# Fitting an antibody to the helices of an ArsR family regulator

A helical surface that mixes nonpolar and charged side chains poses a chemical problem: covering the nonpolar groups also strips water from nearby charges, which then need new partners. Here an antibody Fv faced such a site on an ArsR family transcriptional regulator from Sphingomonadales. All structures and binding outcomes below were computed, and none was measured in an assay.

Target: MDQDKAVAALAALAQETRLSVFRLLIKVGPDGMIAGAVADAMDVPPSTMSHHLAKLELAGLVTSWRTSRQIHYAADYAGMQALLTFLMADCCQGDPRACADLLSTIACDAVGEDEGACARSGAK

Starting binder: VH: EVQLVQSGAEVKKPGSSVKVSCKASGYTGKGRTISWVRQAPGQGLEWMGEIIPGAGYTYYAQKFQGRVTITADESTSTAYMELSSLRSEDTAVYYCARSLDFLDDGLAYWGQGTLVTVSS VL: NFMLTQPHSVSESPGKTVTISCTRSSGSIGGRSVQWYQQRPGSAPTTVIYRDDKRPSGVPDRFSGSIDSSSNSASLTISGLKTEDEADYYCQSAGILIVLLVFGGGTKLTVL

Co-folded model of the target and the binder:
């Protein structure tokens, strides 16, 4: 991901409703939600939600597909990974341990393993 | 303004199942999460799982995976928790609780609790 | 998974100040919001602090919450203790990357 794409992605997230929609779609996973369900969850009109979803999709943060008369949306996990990787670049600053503690803290929470397993899998 | 009213106390035999209901009144929202939390006598609070009503996505604590089923009926604003293969250690008060919105990590509104007693 | 560790009990005199700690075993305490619940015997829990340091309407301002990133912990502070503050207090947070809510073990507050 280059800087121009990172700025576009951050600009798309810099709005309360779009940030909330993105977080919801991350939570529900790759099977996603139909556009109507997203609008209901956000308590906003369908036309307003379509606008927000289009902005997120243009920025590479969500993907969409159609089944019959329904449009489904899901978070683009590859797009999110690319943005986070861009933001975290060079975070170790010449000390390999500077980031390792932060990353292992996040990773241990995600895997839900005991301290020993987290120590073995430690982020580097 | 938001009230969660749960079904009444139940006495169950080991090996059976229980289904507790939680009806929301006042402020009802399809995107609000409903969690189920239990408390054994003299013990702390234990999260069992949650549902996003409308979307129907469920998430369960690993301890209860395979024994708990959480559902919701949007037309009646009612959530359900069913726990199967009951054991004596499942004796507890079961609470439903609702977030302010699906992004909140906190449980803003709590039901009154439902005592489930599992005895032989 | 992670754990939230609280002291089992605390006690203090009316009018004094008490602090209840809540330490997160893995993942940053600042990664997800921390809530505090009050529970009296025979009653459902009620929220006294949400989103780390915010009070719901009706909760007195003598209740406050804070985060200490260096110790990976949250604290509930109750100043001007009153006898009606005697209750069990639970902290709660969420998994950073997974959908999981975790409660602390609870702290029994006695006001002597």
């Amino acid at each position: 991901m280059d800087q121009d794409k990172a700025v576009a992605a951050l600009a798309a997230l810099a709005q309360e409703t779009r940030l909330s929609v993105f977080r919801l779609l991350i939570k529900v996973g790759p099977d996603g939600m139909i556009a109507g369900a997203v609008a209901d969850a956000m308590d906003v009109p369908p036309s307003t939600m379509s606008h927000h979803l289009a902005k997120l999709e243009l920025a590479g943060l969500v993907t969409s597909w159609r089944t019959s008369r329904q449009i489904h949306y899901a978070a683009d996990y590859a797009g999110m990974q690319a943005l986070l990787t861009f933001l975290m670049a060079d975070c170790c600053q010449g000390d390999p341990r500077a980031c390792a503690d932060l990353l292992s803290t996040i990773a241990c929470d995600a895997v839900g393993e005991d301290e020993g397993a987290c120590a073995r899998s430690g982020a580097k | 303004e938001v009230q969660l009213v749960q079904s009444g106390a139940e006495v169950k035999k080991p090996g059976s199942s229980v289904k507790v209901s939680c009806k929301a009144s006042g402020y009802t929202g399809k995107g609000r999460t409903i969690s189920w939390v239990r408390q054994a006598p003299g013990q702390g609070l234990e999260w069992m799982g949650e549902i996003i009503p409308g979307a129907g996505y469920t998430y369960y604590a690993q301890k209860f995976q395979g024994r708990v089923t959480i559902t919701a009926d949007e037309s009646t604003s009612t959530a359900y928790m069913e726990l199967s293969s009951l054991r004596s250690e499942d004796t507890a008060v079961y609470y439903c609780a609702r977030s302010l919105d699906f992004l909140d990590d906190g449980l803003a509104y709590w039901g009154q609790g439902t005592l489930v007693t599992v005895s032989s | 998974n992670f754990m939230l560790t609280q002291p089992h009990s605390v006690s203090e005199s009316p009018g004094k100040t008490v602090t209840i700690s809540c330490t997160r075993s893995s993942g940053s305490i600042g990664g997800r919001s921390v809530q505090w619940y009050q529970q009296r015997p025979g009653s459902a829990p009620t929220t006294v602090i949400y989103r780390d340091d915010k009070r719901p309407s009706g909760v007195p301002d003598r209740f406050s919450g804070s985060i200490d990133s260096s110790s990976n912990s949250a604290s509930l502070t109750i100043s001007g203790l009153k006898t009606e503050d005697e209750a069990d207090y639970y902290c709660q947070s969420a998994g950073i990357l997974i959908v999981l809510l975790v409660f602390g073990g609870g702290t029994k507050l006695t006001v002597l």

Binder residues carry HC (heavy chain) or LC (light chain), and unprefixed residues belong to the target. Numbering is sequential along each chain. Each round modified the template, the best design so far, and substitutions were carried forward only where stated.

## 1. HC F102Y and LC R32N

HC F102 rested against S20, L24 and M42, while LC R32 sat near the similarly charged R23. With tyrosine and asparagine in their places, affinity was expected to decrease. The complex could not be modelled reliably. Burying a hydroxyl may have outweighed any relief of repulsion, but neither substitution was tested alone.

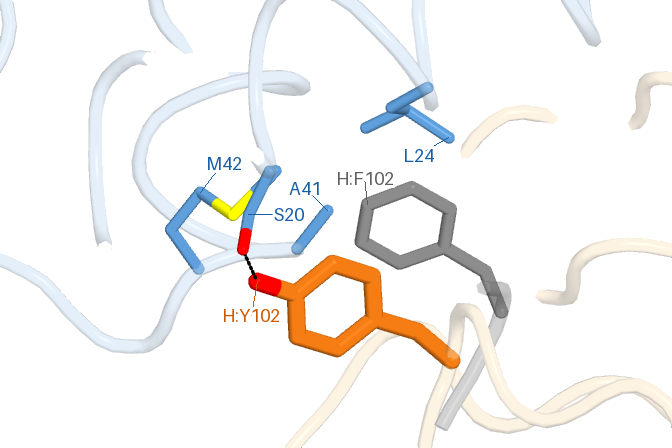
HC F102Y is shown with the old side chain gray, the new one orange, and target S20, L24, A41 and M42 blue. In every panel, a dashed line is a polar contact in that particular model; only those that persist from model to model count as bonds in the text.

## 2. HC T33D, HC Y59F and HC L103V

HC T33 grazed K27, HC Y59 lay against that lysine and hydrogen-bonded to its backbone, and HC L103 touched S20 and R23. The substitutions left predicted binding essentially unchanged. HC D33 gained a salt bridge to K27, HC F59 lost the hydrogen bond, and HC V103 kept the same neighbours. Gain and loss may have cancelled.

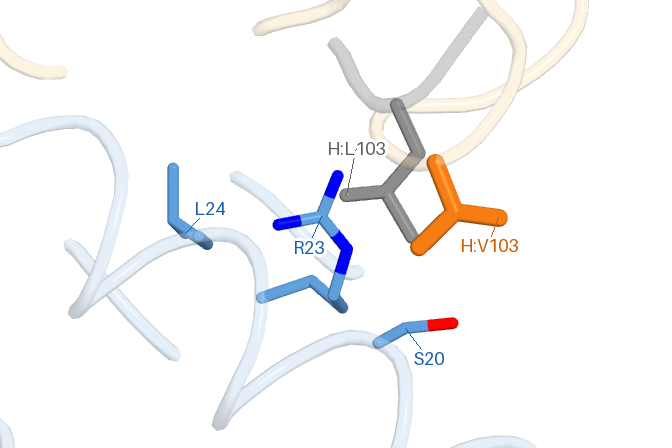
HC L103V is shown beside target S20, R23 and L24.

## 3. HC K30N, HC G31V and HC Y57W

HC K30 formed a salt bridge with D40, HC G31 brushed A41, and HC Y57 touched V28 while hydrogen-bonding to the G32 backbone. Following the substitutions, the binder was predicted to bind more weakly. No dependable structure emerged, so lost charge pairing and crowding remained only possible causes.

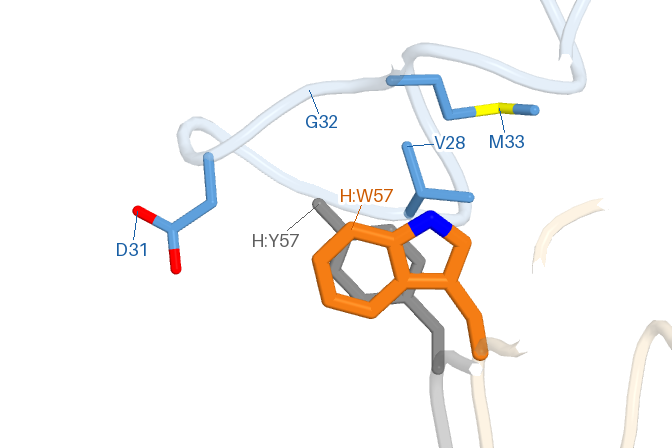
HC Y57W appears with target V28, D31, G32 and M33.

## 4. HC T33D and HC E50Q

Both positions faced K27, HC T33 through a glancing contact and HC E50 through a salt bridge. The variant was predicted to bind about as well as the template. HC D33 took over the bridge, HC Q50 hydrogen-bonded to K27, and HC F102 lost contact with S20. The lysine apparently accepted a countercharge from either position.

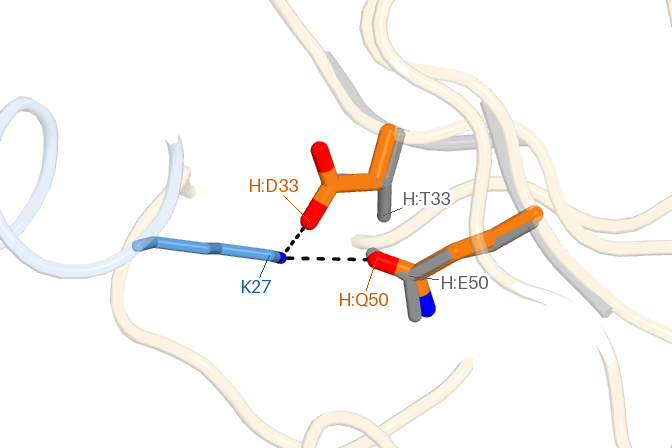
HC E50Q and HC T33D are drawn with target K27.

## 5. HC Y57M and LC L97D

HC Y57 engaged V28 and G32, while LC L97 lay against I106 and A110 and hydrogen-bonded through its backbone to D109. With both replaced, affinity was expected to fall. The binding geometry was uncertain, although a carboxylate would plausibly suit that nonpolar patch poorly.

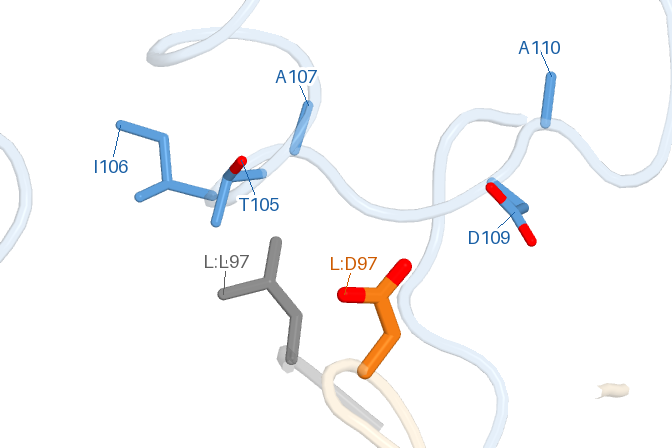
LC L97D is shown near target I106, D109 and A110.

## 6. HC G54V

HC G54, in the CDR-H2 loop, had no consistent target contact. Valine there greatly strengthened predicted binding and entered the template. HC V54 settled against A37 and A41, the binder shifted, and LC R24 lost its salt bridge to D109. Alanines leave room on a helix face, which a compact hydrophobic side chain probably filled.

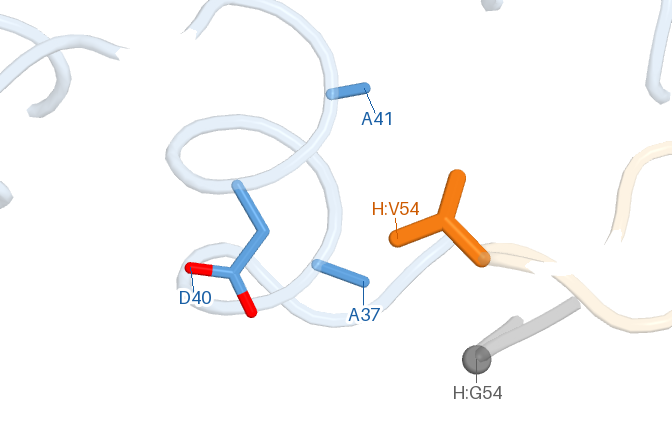
HC G54V appears beside target A37, D40 and A41.

## 7. HC Y59F and LC V99Y

HC Y59 and LC V99 both leaned on K27, the tyrosine also bonding to its backbone. After the substitutions, modelled binding was weaker. Both new rings touched K27, but the hydrogen bond disappeared. The binder moved, restoring the bridge from LC R24 to D109 and bringing LC S26 against E113. The lost bond or the added bulk may have outweighed those gains.

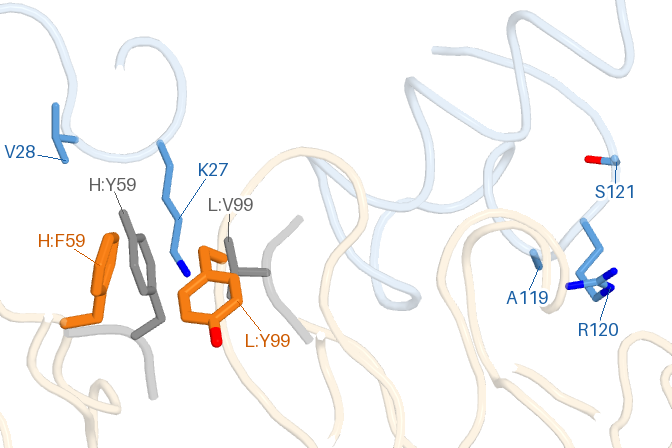
HC Y59F and LC V99Y are shown with target K27 and V28.

## 8. HC Y57D

HC Y57 covered V28 and G32 and hydrogen-bonded to the G32 backbone. The aspartate variant was predicted to bind worse. HC D57 retained only the V28 contact, although LC R24 regained its bridge to D109. Besides losing G32, the short acid may have been repelled by nearby D31.

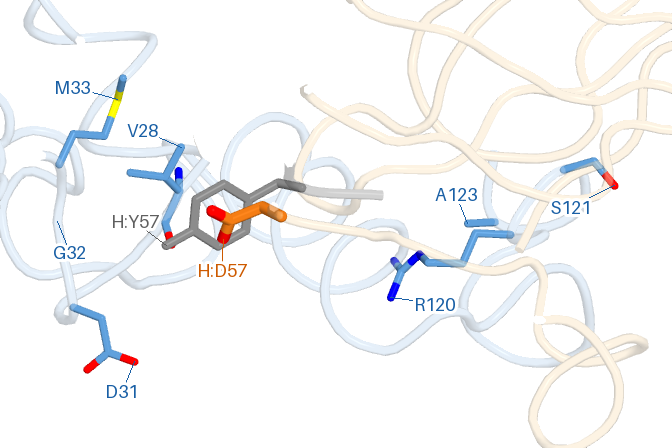
HC Y57D is drawn among target V28, D31, G32 and M33.

## 9. HC A55S and LC I98W

HC A55 rested on M33, whereas LC I98 had no persistent partner in this template. With serine and tryptophan substituted, affinity was expected to drop. HC S55 still met M33, and LC W98 only skimmed A110. These contacts did not explain the decline.

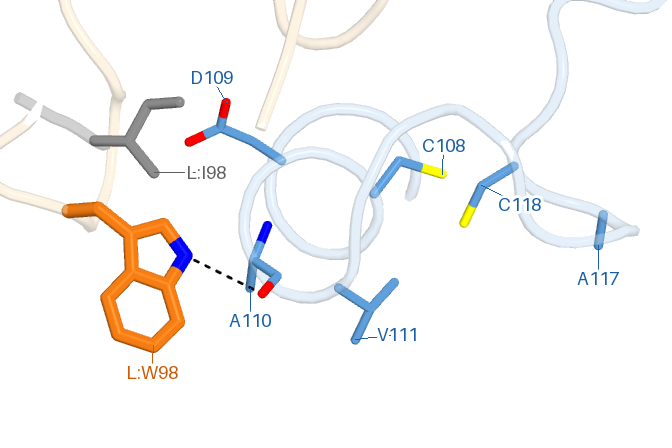
LC I98W appears near target D109, A110 and V111.

## 10. HC Y57K and LC G95A

HC Y57 contacted V28 and G32, while LC G95, in CDR-L3, made no lasting contact. The substitutions strengthened predicted binding, and both joined the template. HC K57 lay against V28 and hydrogen-bonded to its backbone, and LC A95 brushed D109. A positive charge near D31 may have helped, but neither substitution's share was isolated.

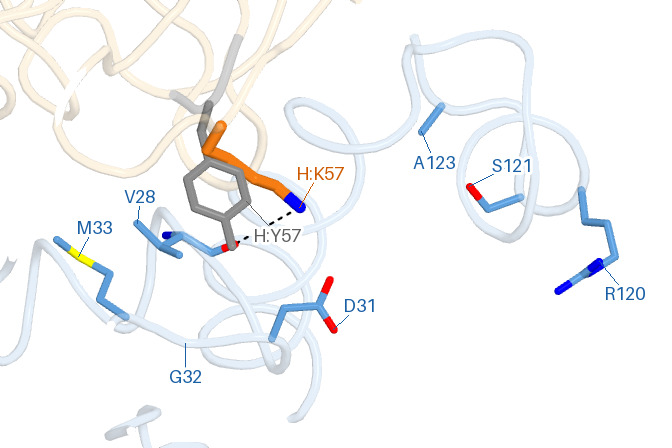
HC Y57K is shown with target V28, D31, G32 and M33.

## 11. LC L97D

LC L97 sat against I106. Following its replacement by aspartate, the binder was predicted to bind more weakly. LC D97 left I106 and only grazed C118 and R120, while the binder shifted and LC I96 met T105. Losing hydrophobic contact was the likely cost, as suspected in round 5.

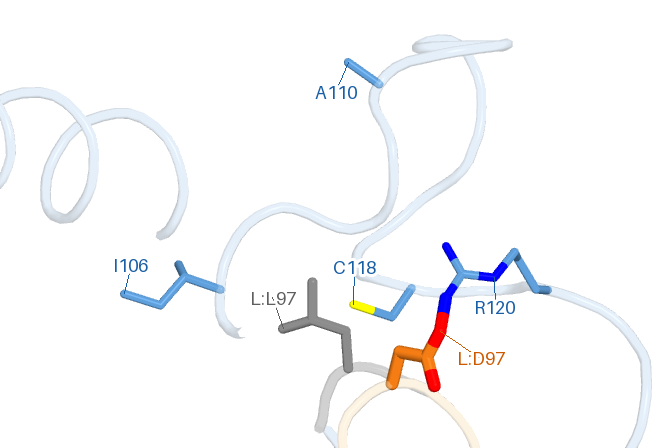
LC L97D is drawn with target I106, A110, C118 and R120.

## 12. HC I52D and LC S26E

HC I52 lay against K27, and LC S26 lightly touched C108 and E113. The variant was predicted to bind far worse, and its placement on the target was unreliable. Lysine has a hydrocarbon stem beneath its charged tip, and isoleucine may have covered that stem better than aspartate could.

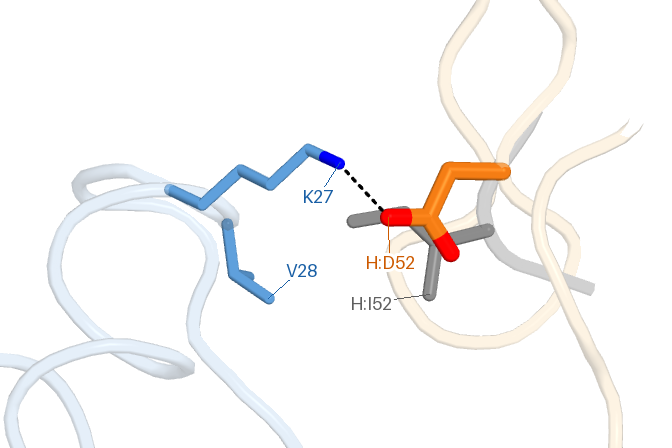
HC I52D appears beside target K27 and V28.

## 13. HC V54Y and HC K57L

HC V54 covered A37 and A41, and HC K57 bonded to the V28 backbone. With tyrosine and leucine there, affinity was expected to fall sharply. HC Y54 met D40 instead of the alanines, while HC L57 touched V28 without the hydrogen bond. An oversized ring and the loss of the amine could both have contributed.

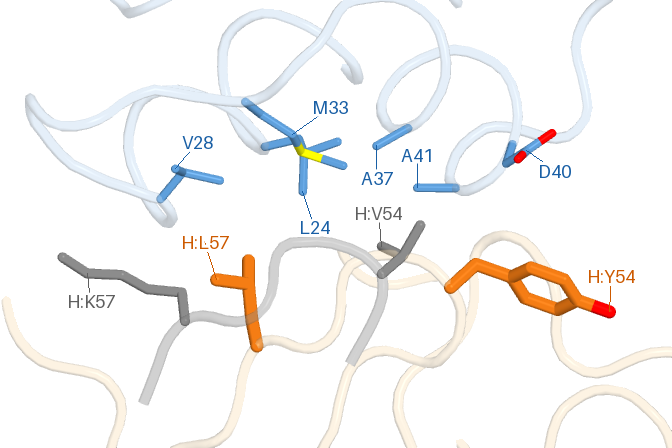
HC V54Y and HC K57L are shown with target V28, A37, D40 and A41.

## 14. HC I52D and LC L97W

HC I52 contacted K27, and LC L97 contacted I106. The substitutions greatly weakened predicted binding. HC D52 left K27 and merely brushed L24. LC W97 spread over L102, T105, I106 and D109, with hydrogen bonds to T105 and D109, and LC N1 gained bonds to C108 and G112. HC I52D, shared with round 12, was the likelier cause, though never tested alone.

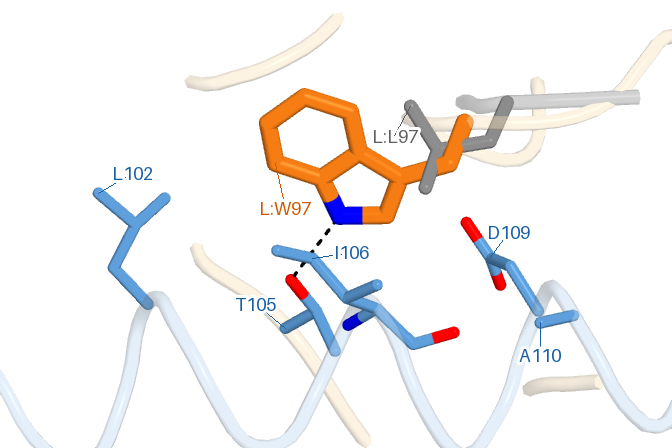
LC L97W appears among target L102, T105, I106, D109 and A110.

## 15. HC Y27R and HC Y59H

HC Y27 skimmed D43, and HC Y59 touched K27 and bonded to its backbone. Following the substitutions, modelled binding was about as strong as before. HC R27 found no regular partner, while HC H59 preserved both interactions, suggesting that another ring with a hydrogen-bond donor could serve.

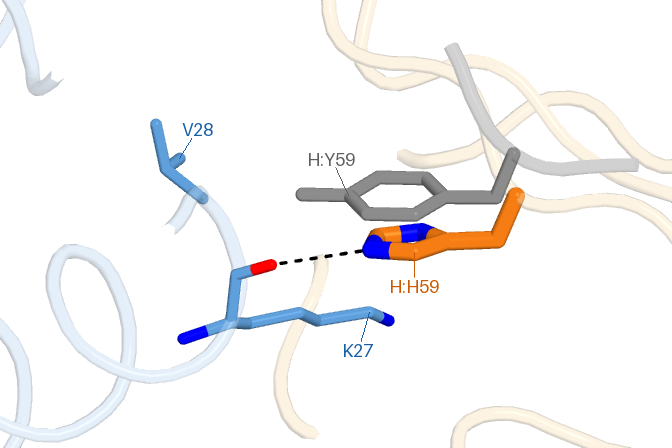
HC Y59H is drawn beside target K27 and V28.

## 16. HC R32Y, HC F102I and LC S26T

HC R32 had no stable contact, and LC S26 grazed C108 and E113. HC F102, in CDR-H3, touched S20, L24 and M42 and bonded through its backbone to K27. The variant was predicted to bind better and became the template. HC I102 kept only L24, which HC L103 now also reached, while HC Y32 and LC T26 had no consistent partners. A better fit around L24 was plausible, but credit could not be divided.

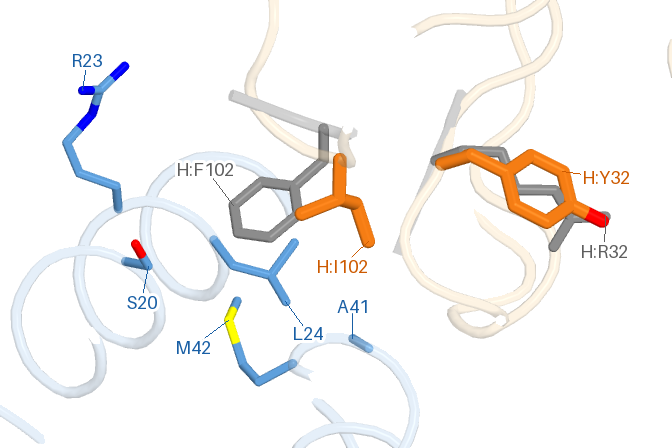
HC F102I and HC R32Y appear with target S20, R23, L24, A41 and M42.

## 17. HC V54I and LC L97M

HC V54 covered A37 and A41, and LC L97 covered I106 and A110. With isoleucine and methionine substituted, affinity was expected to stay about level. HC I54 kept A37, while LC M97 touched I106 and D109 and bonded to the latter through its backbone. HC L103 lost L24, and D109 lost its bridge to LC R24 and its packing with LC I96. Retaining hydrophobic side chains may have sufficed.

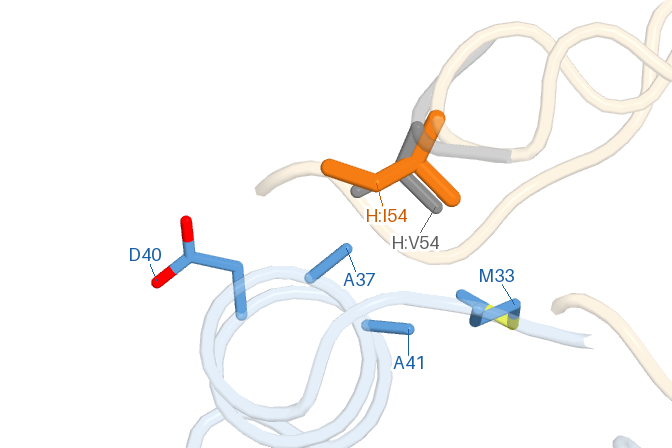
HC V54I is shown beside target M33, A37, D40 and A41.

## What the predictions favor

The best design came from round 16 and was predicted to bind far better than the start. It carried HC R32Y, HC G54V, HC Y57K, HC F102I, LC S26T and LC G95A.

Final binder: VH: EVQLVQSGAEVKKPGSSVKVSCKASGYTGKGYTISWVRQAPGQGLEWMGEIIPVAGKTYYAQKFQGRVTITADESTSTAYMELSSLRSEDTAVYYCARSLDILDDGLAYWGQGTLVTVSS VL: NFMLTQPHSVSESPGKTVTISCTRSTGSIGGRSVQWYQQRPGSAPTTVIYRDDKRPSGVPDRFSGSIDSSSNSASLTISGLKTEDEADYYCQSAAILIVLLVFGGGTKLTVL

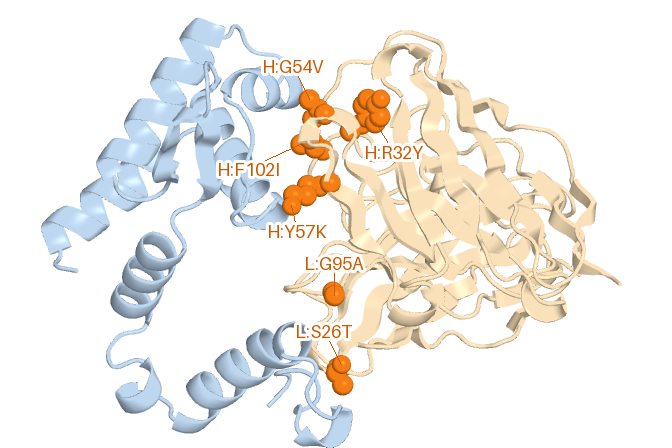
The final complex shows the target in pale blue, the binder in pale orange, and side chains changed from the start as orange spheres.

The predictions favor a compact hydrophobic residue at HC 54 against A37 and A41, the only gain traced to a single substitution. They also favor surrounding K27 with nonpolar contacts from HC I52 and LC V99, a countercharge such as HC E50, and a hydrogen-bonding ring at HC 59.

In the best model, aliphatic residues at HC 102 and HC 103 covered L24, HC A55 met M33, and LC L97 covered I106 and A110. Positive charges matched the target's acids: HC K30 paired with D40, HC K57 with D31, and LC R24 with D109, although that last bridge did not track predicted affinity.

The predictions argue against aspartate at HC 57 or LC 97 and, from combined substitutions only, against aspartate at HC 52 or a large ring at HC 54. They favor matching each side chain to the size and polarity of its patch over simply adding contacts.